# Side-chain choices in a minibinder for EOG090X0F3A

The target is EOG090X0F3A from Cladocera, possibly a single domain of it: MSSRIVLFESTAQELEKQELEGASGLVLADLHCQLLSIYLCHFDLCSAKFLWKRIPNEEKATVPLLGQIWEIGQKLWLKEHNTVFRLLKNTNWPPNIDAYMSCLEENYRQKSLQLIGKAYLSITTATFTELVGYVDQPKEAEQLLEKLQKEQGWTCDASSQLITPKKPVAQNVPLVRNEEQLQSLTQFVSFLEN

The starting binder has 86 residues: SSSSGESRMERKRRILLFIIWKMMKELLGDRELEEELEKVDALIDAAEETGSEVLLEEAQRMLEQILEKYREKHPDIAPLMKLVKQ

This is the structural model for those sequences.
């Protein structure tokens, strides 16, 4: 199993070093786009906040890609799930950004699944589909639900259109504490509104 | 004009915010340090809002004091001491 977090972490560390060592011009703008994408992929609110603050306003105004990446973060934190997934799927990302955005999409879907499993006694198929980002892709939503039923014990009553999630057994694998990330998300949303 | 370079104030602001971020990331969980850094961050915000070089110089001075206070306990911040004086 490849460790995508380790790979992106190493990339972020190199880019942070380059930022400190005096990158400028278009190299700095590309560096900021990559770093911001990686921080968002990991839901690293503190790093994303300080990066956005230190990016010059002229660069924000003249580099459209940077604004597109920041918009994803804003929609993600405001929990506009369908908008986030639609933007991720419909934006033509440069190849080096596209990998980070694919990671962000899957990470966000997994967080939504974990939240549904913890928080809902039952959930309609319509709400499930919306929260996992498959509103325009009903076959993908059905395939995901079938996988959850087979592998995790979720049930679906087709006559009522209700899904009963199975609460996950306590996981011993989170590399980043989800509760701390949720607290960071709340602070991030407050920062965006200012 | 057409200059793509950072002004002196813009560069100083970027460097100070970089240092604050590195300290928070490397010293996560030190609440006293986080509170001190938040005060510097607020002063940087005030400097930006008003265009004040004086407030930015004060933010630099405060950050230098914080770095010196934590230098013995956290030797991995030593490169930041050199950086803050630029």
């Amino acid at each position: 199993m490849s460790s995508r977090i380790v790979l992106f972490e190493s990339t972020a560390q190199e880019l942070e070093k380059q930022e400190l060592e005096g990158a400028s011009g278009l190299v700095l703008a590309d560096l900021h786009c990559q770093l911001l994408s990686i921080y968002l992929c990991h839901f690293d609110l503190c790093s994303a906040k300080f990066l956005w603050k230190r990016i010059p306003n002229e660069e924000k105004a003249t580099v459209p890609l940077l604004g597109q990446i920041w918009e994803i973060g804003q929609k993600l934190w405001l929990k506009e799930h369908n908008t986030v997934f639609r933007l991720l799927k419909n934006t033509n990302w440069p190849p080096n950004i596209d990998a980070y955005m694919s990671c962000l999409e899957e990470n966000y879907r997994q967080k939504s699944l974990q939240l549904i499993g913890k928080a809902y006694l039952s959930i309609t198929t319509a709400t499930f589909t919306e929260l996992v980002g498959y509103v325009d892709q009903p076959k993908e939503a059905e395939q995901l639900l079938e996988k959850l039923q087979k592998e995790q014990g979720w049930t679906c009553d087709a006559s009522s259109q209700l899904i009963t999630p199975k609460k996950p057994v306590a996981q011993n694998v989170p590399l980043v504490r989800n509760e701390e990330q949720l607290q960071s998300l709340t602070q991030f949303v407050s920062f965006l509104e200012n | 004009s057409s200059s793509s370079g950072e002004s002196r104030m813009e560069r100083k602001r970027r460097i100070l915010l970089f240092i604050i971020w590195k300290m928070m990331k490397e010293l996560l969980g030190d609440r006293e340090l986080e509170e001190e850094l938040e005060k510097v961050d607020a002063l940087i915000d005030a400097a930006e809002e008003t265009g004040s070089e004086v407030l930015l110089e004060e933010a630099q001075r405060m950050l230098e004091q914080i770095l010196e206070k934590y230098r013995e306990k956290h030797p991995d911040i030593a490169p930041l001491m050199k950086l803050v004086k630029q």

The site is a largely helical surface of the target, where hydrophobic Leu20 and Phe50 lie among basic Lys53 and Arg54, acidic Glu16, Glu19 and Asp44, and hydroxyl-bearing Tyr39 and Ser47. All structures and binding effects described here are computed predictions, with no laboratory measurement behind them. Each variant is built from, and compared with, the best design so far, called the template.

## 1. Binder positions 6 and 17

Loop residue Glu6 has no lasting partner, while Leu17 in helix 1 rests against target Phe50, Lys53 and Arg54. What happens with isoleucine in place of Glu6 and proline in place of Leu17?

Predicted affinity falls sharply, and no reliable binding arrangement emerges. Proline is the likelier cause, since it lacks the backbone hydrogen needed for regular helical bonding.

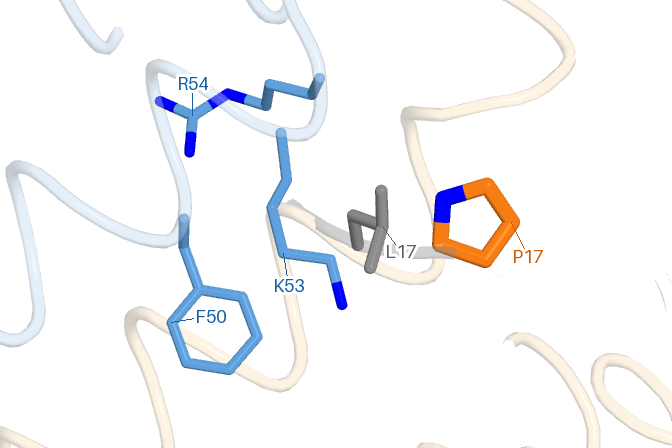
Proline in place of Leu17, overlaid on the template's pose near target Phe50, Lys53 and Arg54, with the old side chain gray, the new orange and target residues blue. Here and below, any dashes link polar atoms that lie close in one sampled model; only those that persist from model to model count as bonds in the text.

## 2. Binder positions 18 and 45

Phe18 in helix 1 contacts target Glu19, Leu20 and Arg54, and Asp45 in helix 2 forms a salt bridge with target Lys53. How does the binder fare with tyrosine in place of Phe18 and serine in place of Asp45?

The predicted loss is large, with the binder's placement left uncertain. Burying a hydroxyl, removing a charge pair, or both could be responsible.

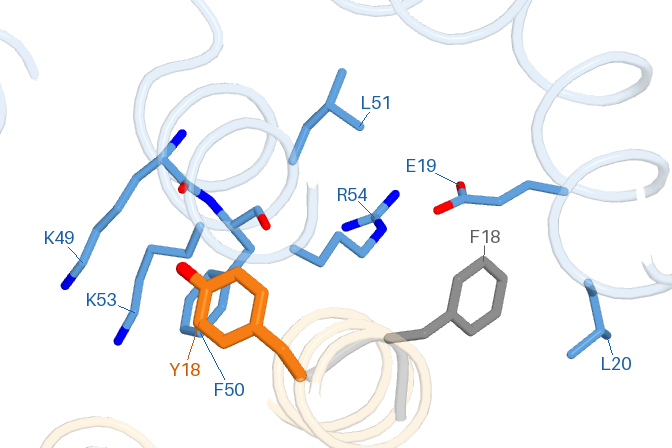
Tyrosine in place of Phe18, overlaid on the template's pose near target Glu19, Leu20 and Arg54.

## 3. Binder positions 14 and 45

Arg14 in helix 1 lies against target Arg54, and Asp45 pairs with target Lys53. What follows from alanine in place of Arg14 and leucine in place of Asp45?

The modelled interface deteriorates badly, leaving no trustworthy contacts to inspect. Alanine lacks arginine's reach and leucine cannot balance lysine's charge, so either may contribute.

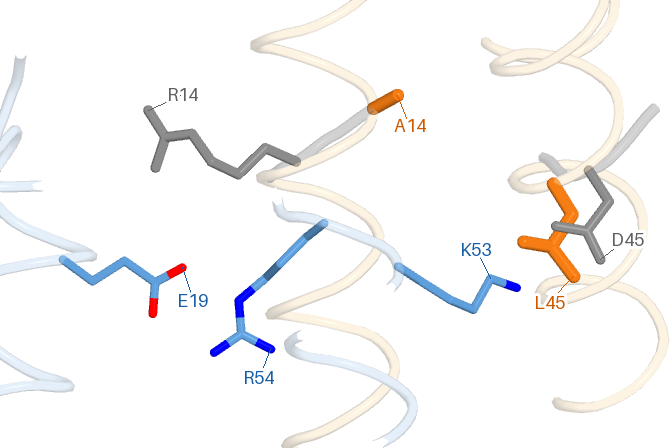
Alanine in place of Arg14 and leucine in place of Asp45, overlaid on the template's pose near target Glu19, Lys53 and Arg54.

## 4. Binder positions 14 and 48

Arg14 leans on target Arg54, whereas Glu48 in helix 2 only grazes target Asn57. What is the effect of lysine in place of Arg14 and isoleucine in place of Glu48?

Predicted affinity falls. Lys14 just brushes target Glu19 and Arg54, and Ile48 finds no regular partner. Positive charge alone seems insufficient at position 14, where arginine's flat guanidinium group may pack better.

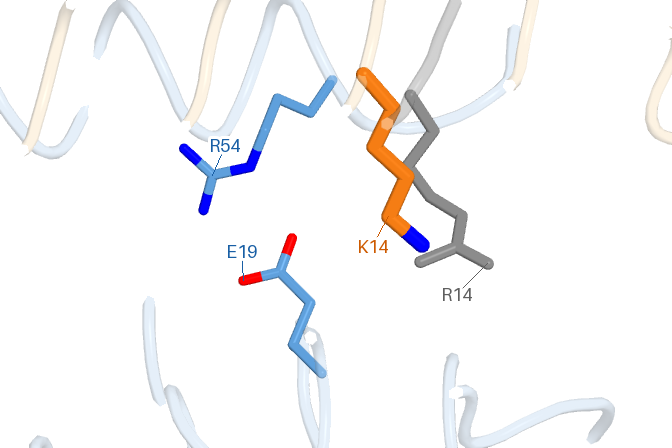
Lysine in place of Arg14, beside target Glu19 and Arg54.

## 5. Binder positions 18 and 25

Phe18 meets target Glu19, Leu20 and Arg54, while Lys25, further along helix 1, skims target Glu16, Asp44 and Ser47. What comes of isoleucine in place of Phe18 and arginine in place of Lys25?

A large predicted loss results, without a dependable complex. Since arginine retains the charge, suspicion falls on isoleucine, which is hydrophobic but cannot reproduce a flat ring.

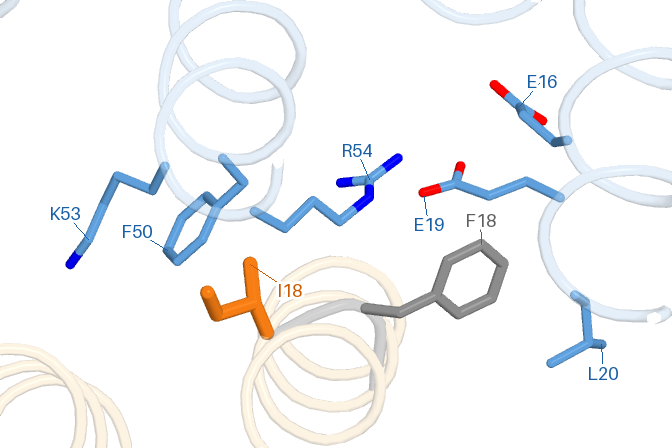
Isoleucine in place of Phe18, overlaid on the template's pose near target Glu19, Leu20 and Arg54.

## 6. Binder positions 21 and 41

Trp21 in helix 1 touches target Glu16, Tyr39 and Phe50 and hydrogen-bonds to target Ser47. Asp41 in helix 2 pairs with target Lys53. What about tyrosine in place of Trp21 and leucine in place of Asp41?

Predicted affinity falls steeply, and the binder docks differently. Tyr21 has no persistent contact, while Leu41 meets target Cys46. Losing two polar anchors together may explain the rearrangement.

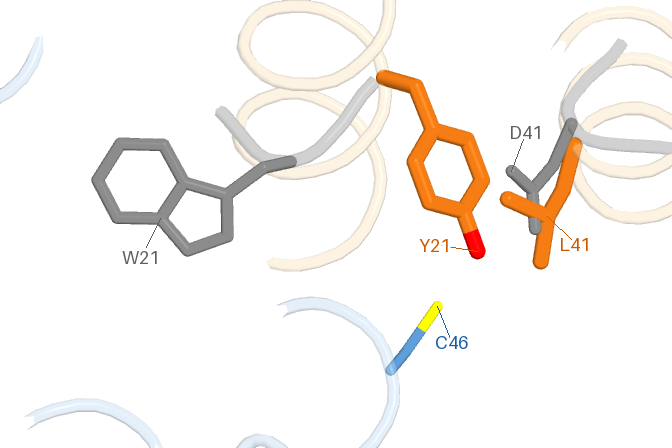
Tyrosine in place of Trp21 and leucine in place of Asp41, with target Cys46 and the template overlaid on the variant's pose.

## 7. Binder positions 18 and 25

Phe18 sits against target Glu19, Leu20 and Arg54, and Lys25 lightly touches target Glu16, Asp44 and Ser47. How do asparagine in place of Phe18 and tyrosine in place of Lys25 perform?

The modelled interface deteriorates greatly, and the binder cannot be placed reliably. Small, polar asparagine probably substitutes poorly for the ring, though the added bulk at 25 may also matter.

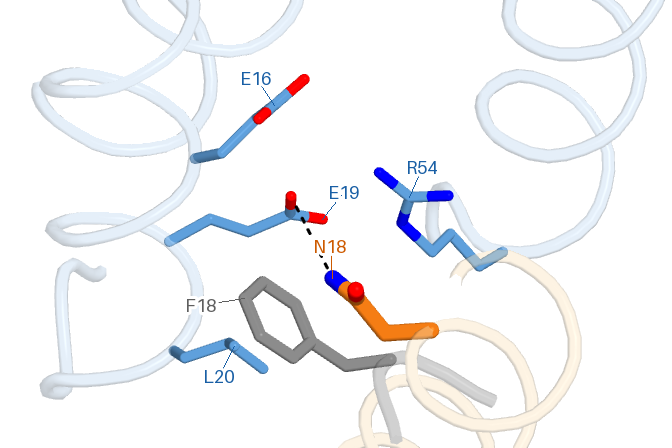
Asparagine in place of Phe18, with target Glu16, Glu19, Leu20 and Arg54.

## 8. Binder positions 41 and 48

Asp41 bridges to target Lys53, and Glu48 scarcely reaches target Asn57. What results from alanine in place of Asp41 and glutamine in place of Glu48?

There is a predicted loss. In a different docking arrangement, Ala41 touches target Phe50, while Gln48 hydrogen-bonds to the backbone of target Lys53 and lies against target Arg54. These contacts apparently fail to make up for the missing salt bridge.

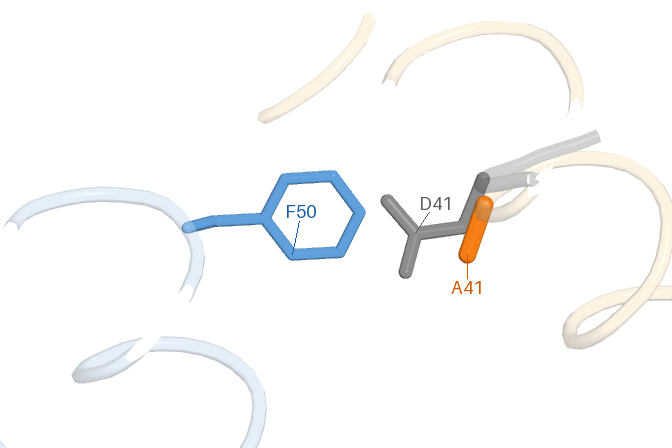
Alanine in place of Asp41, with target Phe50 and the template overlaid on the variant's pose.

## 9. Binder positions 20 and 28

Ile20 in helix 1 contacts target Phe50, and loop residue Leu28 has no steady partner. What changes with leucine in place of Ile20 and proline in place of Leu28?

Predicted affinity rises, and both mutations enter the template. The binder shifts so that its Leu20 only grazes target Phe50, while Lys25 gains a salt bridge to target Asp44. Pro28 still makes no lasting contact. It may help by stiffening the loop, but the two mutations' effects cannot be separated.

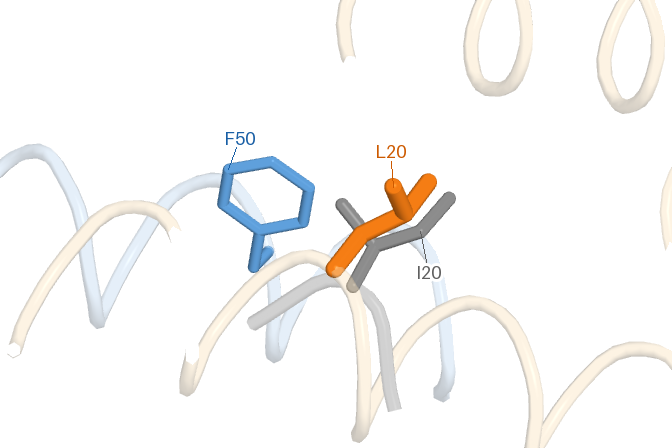
Leucine in place of Ile20, beside target Phe50.

## 10. Binder positions 14 and 25

Arg14 now hydrogen-bonds to the backbone of target Glu19 besides touching target Arg54, and Lys25 pairs with target Asp44. What do serine in place of Arg14 and glutamine in place of Lys25 do?

The modelled interface deteriorates. Ser14 hardly reaches target Glu19 and Arg54, and Gln25 merely brushes target Ser47. The binder shifts, gaining hydrogen bonds from Arg11 to the backbone of target Leu20 and from Glu48 to target Asn57, but these seem worth less than the lost interactions.

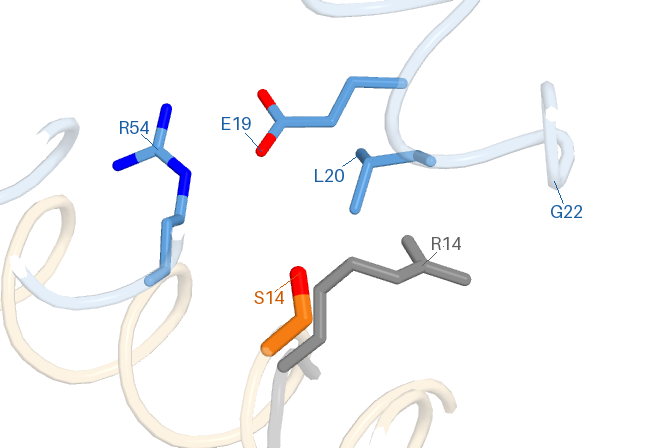
Serine in place of Arg14, with target Glu19, Leu20, Gly22 and Arg54.

## 11. Binder positions 21 and 24

Trp21 spans target Glu16, Tyr39, Ser47 and Phe50, hydrogen-bonding to the serine. One turn along, Met24 touches target Phe50. How does the design respond to glutamine in place of Trp21 and isoleucine in place of Met24?

The predicted gain is large, and this variant becomes the template. Gln21 hydrogen-bonds to target Tyr39 and Arg54 while fitting against target Tyr39, Ser47 and Phe50. Ile24 contacts target Cys46 and Phe50, and a shift brings binder Leu20 and Asp41 against that same ring. Glutamine plausibly satisfies polar partners while allowing closer packing around target Phe50, though the credit belongs to the pair.

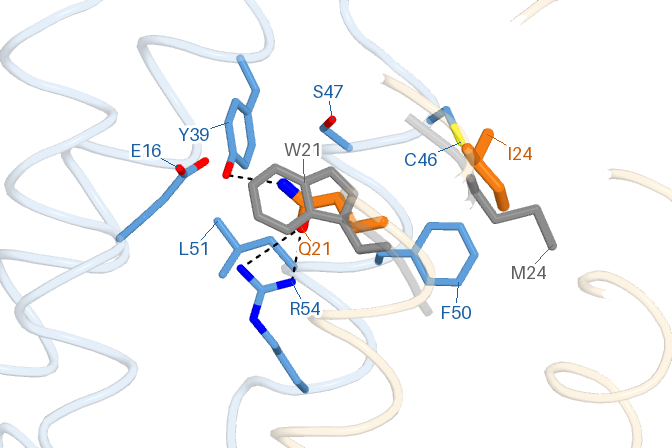
Glutamine in place of Trp21 and isoleucine in place of Met24, with target Tyr39, Cys46, Ser47, Phe50 and Arg54.

## 12. Binder positions 17 and 41

Leu17 contacts target Phe50, Lys53 and Arg54, while Asp41 touches target Phe50 and pairs with target Lys53. Where do phenylalanine in place of Leu17 and isoleucine in place of Asp41 lead?

Predicted affinity is essentially unchanged, so the template stays. Phe17 keeps leucine's partners, Ile41 meets target Phe50 and Phe188, and a shift brings binder Glu38 against the latter. Added packing may offset both the lost salt bridge and a new close approach of like charges, binder Arg13 and target Lys53.

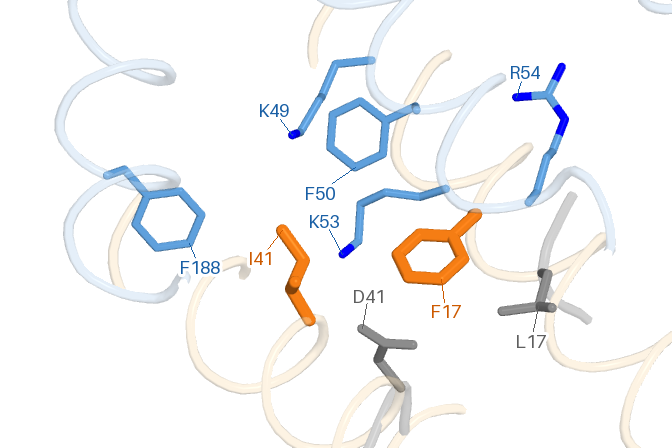
Phenylalanine in place of Leu17 and isoleucine in place of Asp41, with target Phe50, Lys53, Arg54 and Phe188.

## 13. Binder positions 20 and 21

Binder Leu20 rests on target Phe50, and Gln21 hydrogen-bonds to target Tyr39 and Arg54. What happens with lysine in place of Leu20 and glutamate in place of Gln21?

Predicted affinity falls heavily. Glu21 touches target Phe50 and forms a salt bridge with target Arg54, while the shifted binder links Arg14 to target Glu19 and Lys25 to target Ser47. However, Lys20 only skims target Phe50, and binder Leu17, Ile24 and Asp41 lose their packing against it. New polar contacts appear to be a poor trade for covering this ring.

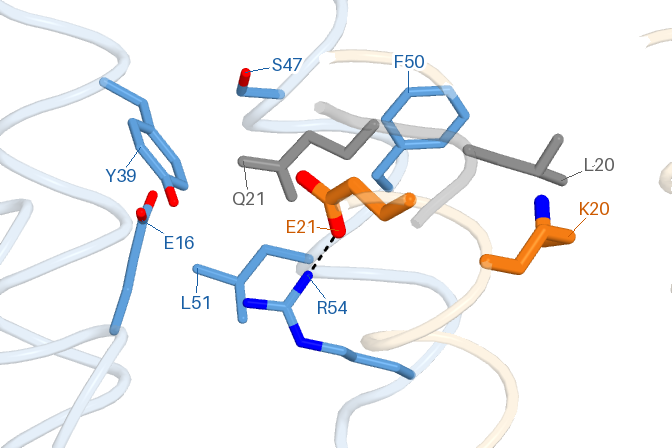
Lysine in place of binder Leu20 and glutamate in place of Gln21, with target Tyr39, Ser47, Phe50 and Arg54.

## 14. Binder positions 13 and 18

Arg13 in helix 1 hydrogen-bonds to the backbone of target Lys53, and Phe18 now contacts target Glu16, Leu20 and Arg54. What follows from glutamine in place of Arg13 and alanine in place of Phe18?

The variant shows a large predicted loss and no credible docking. Alanine probably leaves a gap where the ring was, and glutamine may be too short to keep the backbone bond.

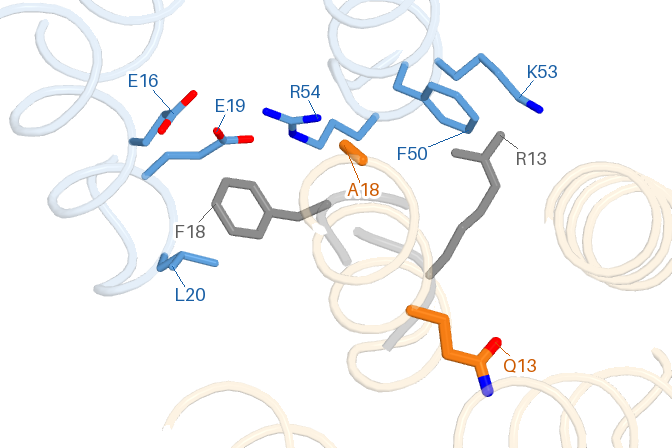
Glutamine in place of Arg13 and alanine in place of Phe18, overlaid on the template's pose near target Glu16, Leu20, Lys53 and Arg54.

## 15. Binder positions 14 and 41

Arg14 engages the target's Glu19 backbone and Arg54, while Asp41 engages target Phe50 and Lys53. How do glutamate in place of Arg14 and serine in place of Asp41 fare?

Predicted affinity falls. Glu14 makes only glancing contact with target Arg54 and Pro56, and Ser41 offers target Lys53 a hydrogen bond without a countercharge. After a shift, binder Arg11 bonds to the backbones of target Glu19 and Leu20, apparently too little compensation.

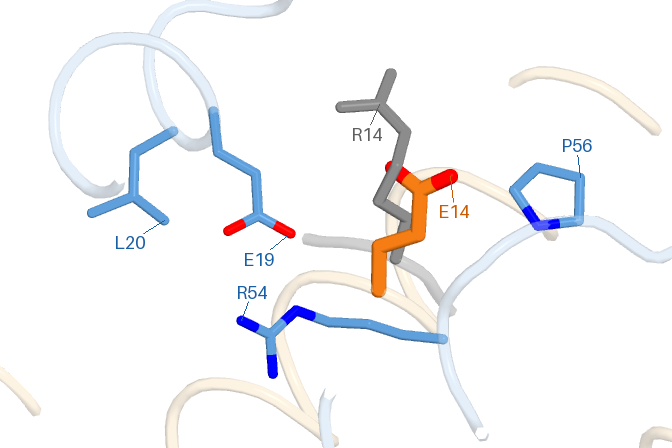
Glutamate in place of Arg14, with target Glu19, Leu20, Arg54 and Pro56.

## 16. Binder positions 13 and 20

Arg13 holds the backbone of target Lys53, and binder Leu20 lies against target Phe50. What comes of glutamine in place of Arg13 and tryptophan in place of Leu20?

The modelled interface deteriorates severely. Gln13 scarcely reaches target Lys53. Trp20 contacts target Phe50, but binder Ile24 and Asp41 come away from it. The shifted binder also sets Glu6 against target Pro56 and pairs Arg14 with target Glu19. The bulky indole may crowd out its neighbours, compounding the lost hydrogen bond.

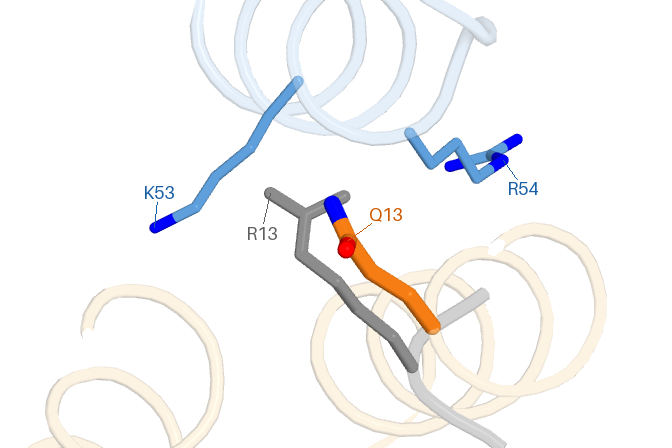
Glutamine in place of Arg13, beside target Lys53 and Arg54.

## The resulting design and what the target favors

Variant 11 is the best overall, with a large predicted gain over the start. It carries Leu20, Gln21, Ile24 and Pro28, and its interface is modelled with confidence.

Its sequence is: SSSSGESRMERKRRILLFILQKMIKELPGDRELEEELEKVDALIDAAEETGSEVLLEEAQRMLEQILEKYREKHPDIAPLMKLVKQ

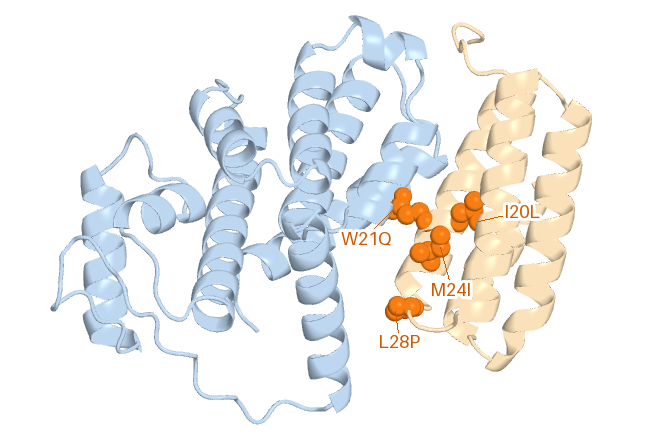
The whole final complex, with the target pale blue, the binder pale orange and side chains that differ from the start as orange spheres.

The predictions favor hydrophobic cover for target Phe50, supplied by binder Leu17, Leu20 and Ile24 on helix 1. They also favor phenylalanine at binder position 18, against target Leu20 and Arg54, and neutral glutamine at 21, bonding to target Tyr39 and Arg54.

Around this core, they favor arginines at 13 and 14, long enough to reach the target backbone, and complementary charges. Binder Lys22 pairs with target Glu16, binder Lys25 with target Asp44, and binder Asp41 and Asp45 with target Lys53. Isoleucine at 41 is tolerated alongside phenylalanine at 17, so that position's salt bridge appears replaceable. Binder Leu83 in helix 4 adds contact with target Leu20, though neither it nor Lys22 is varied.

Because the mutations come in pairs, individual preferences remain inferences. The predictions argue against proline within helix 1, replacing binder Phe18, shortening Arg13 or Arg14, removing the acid at 45, placing charges at 20 and 21, and adding great bulk at 20. Extra salt bridges do not appear to repay the loss of packing around target Phe50.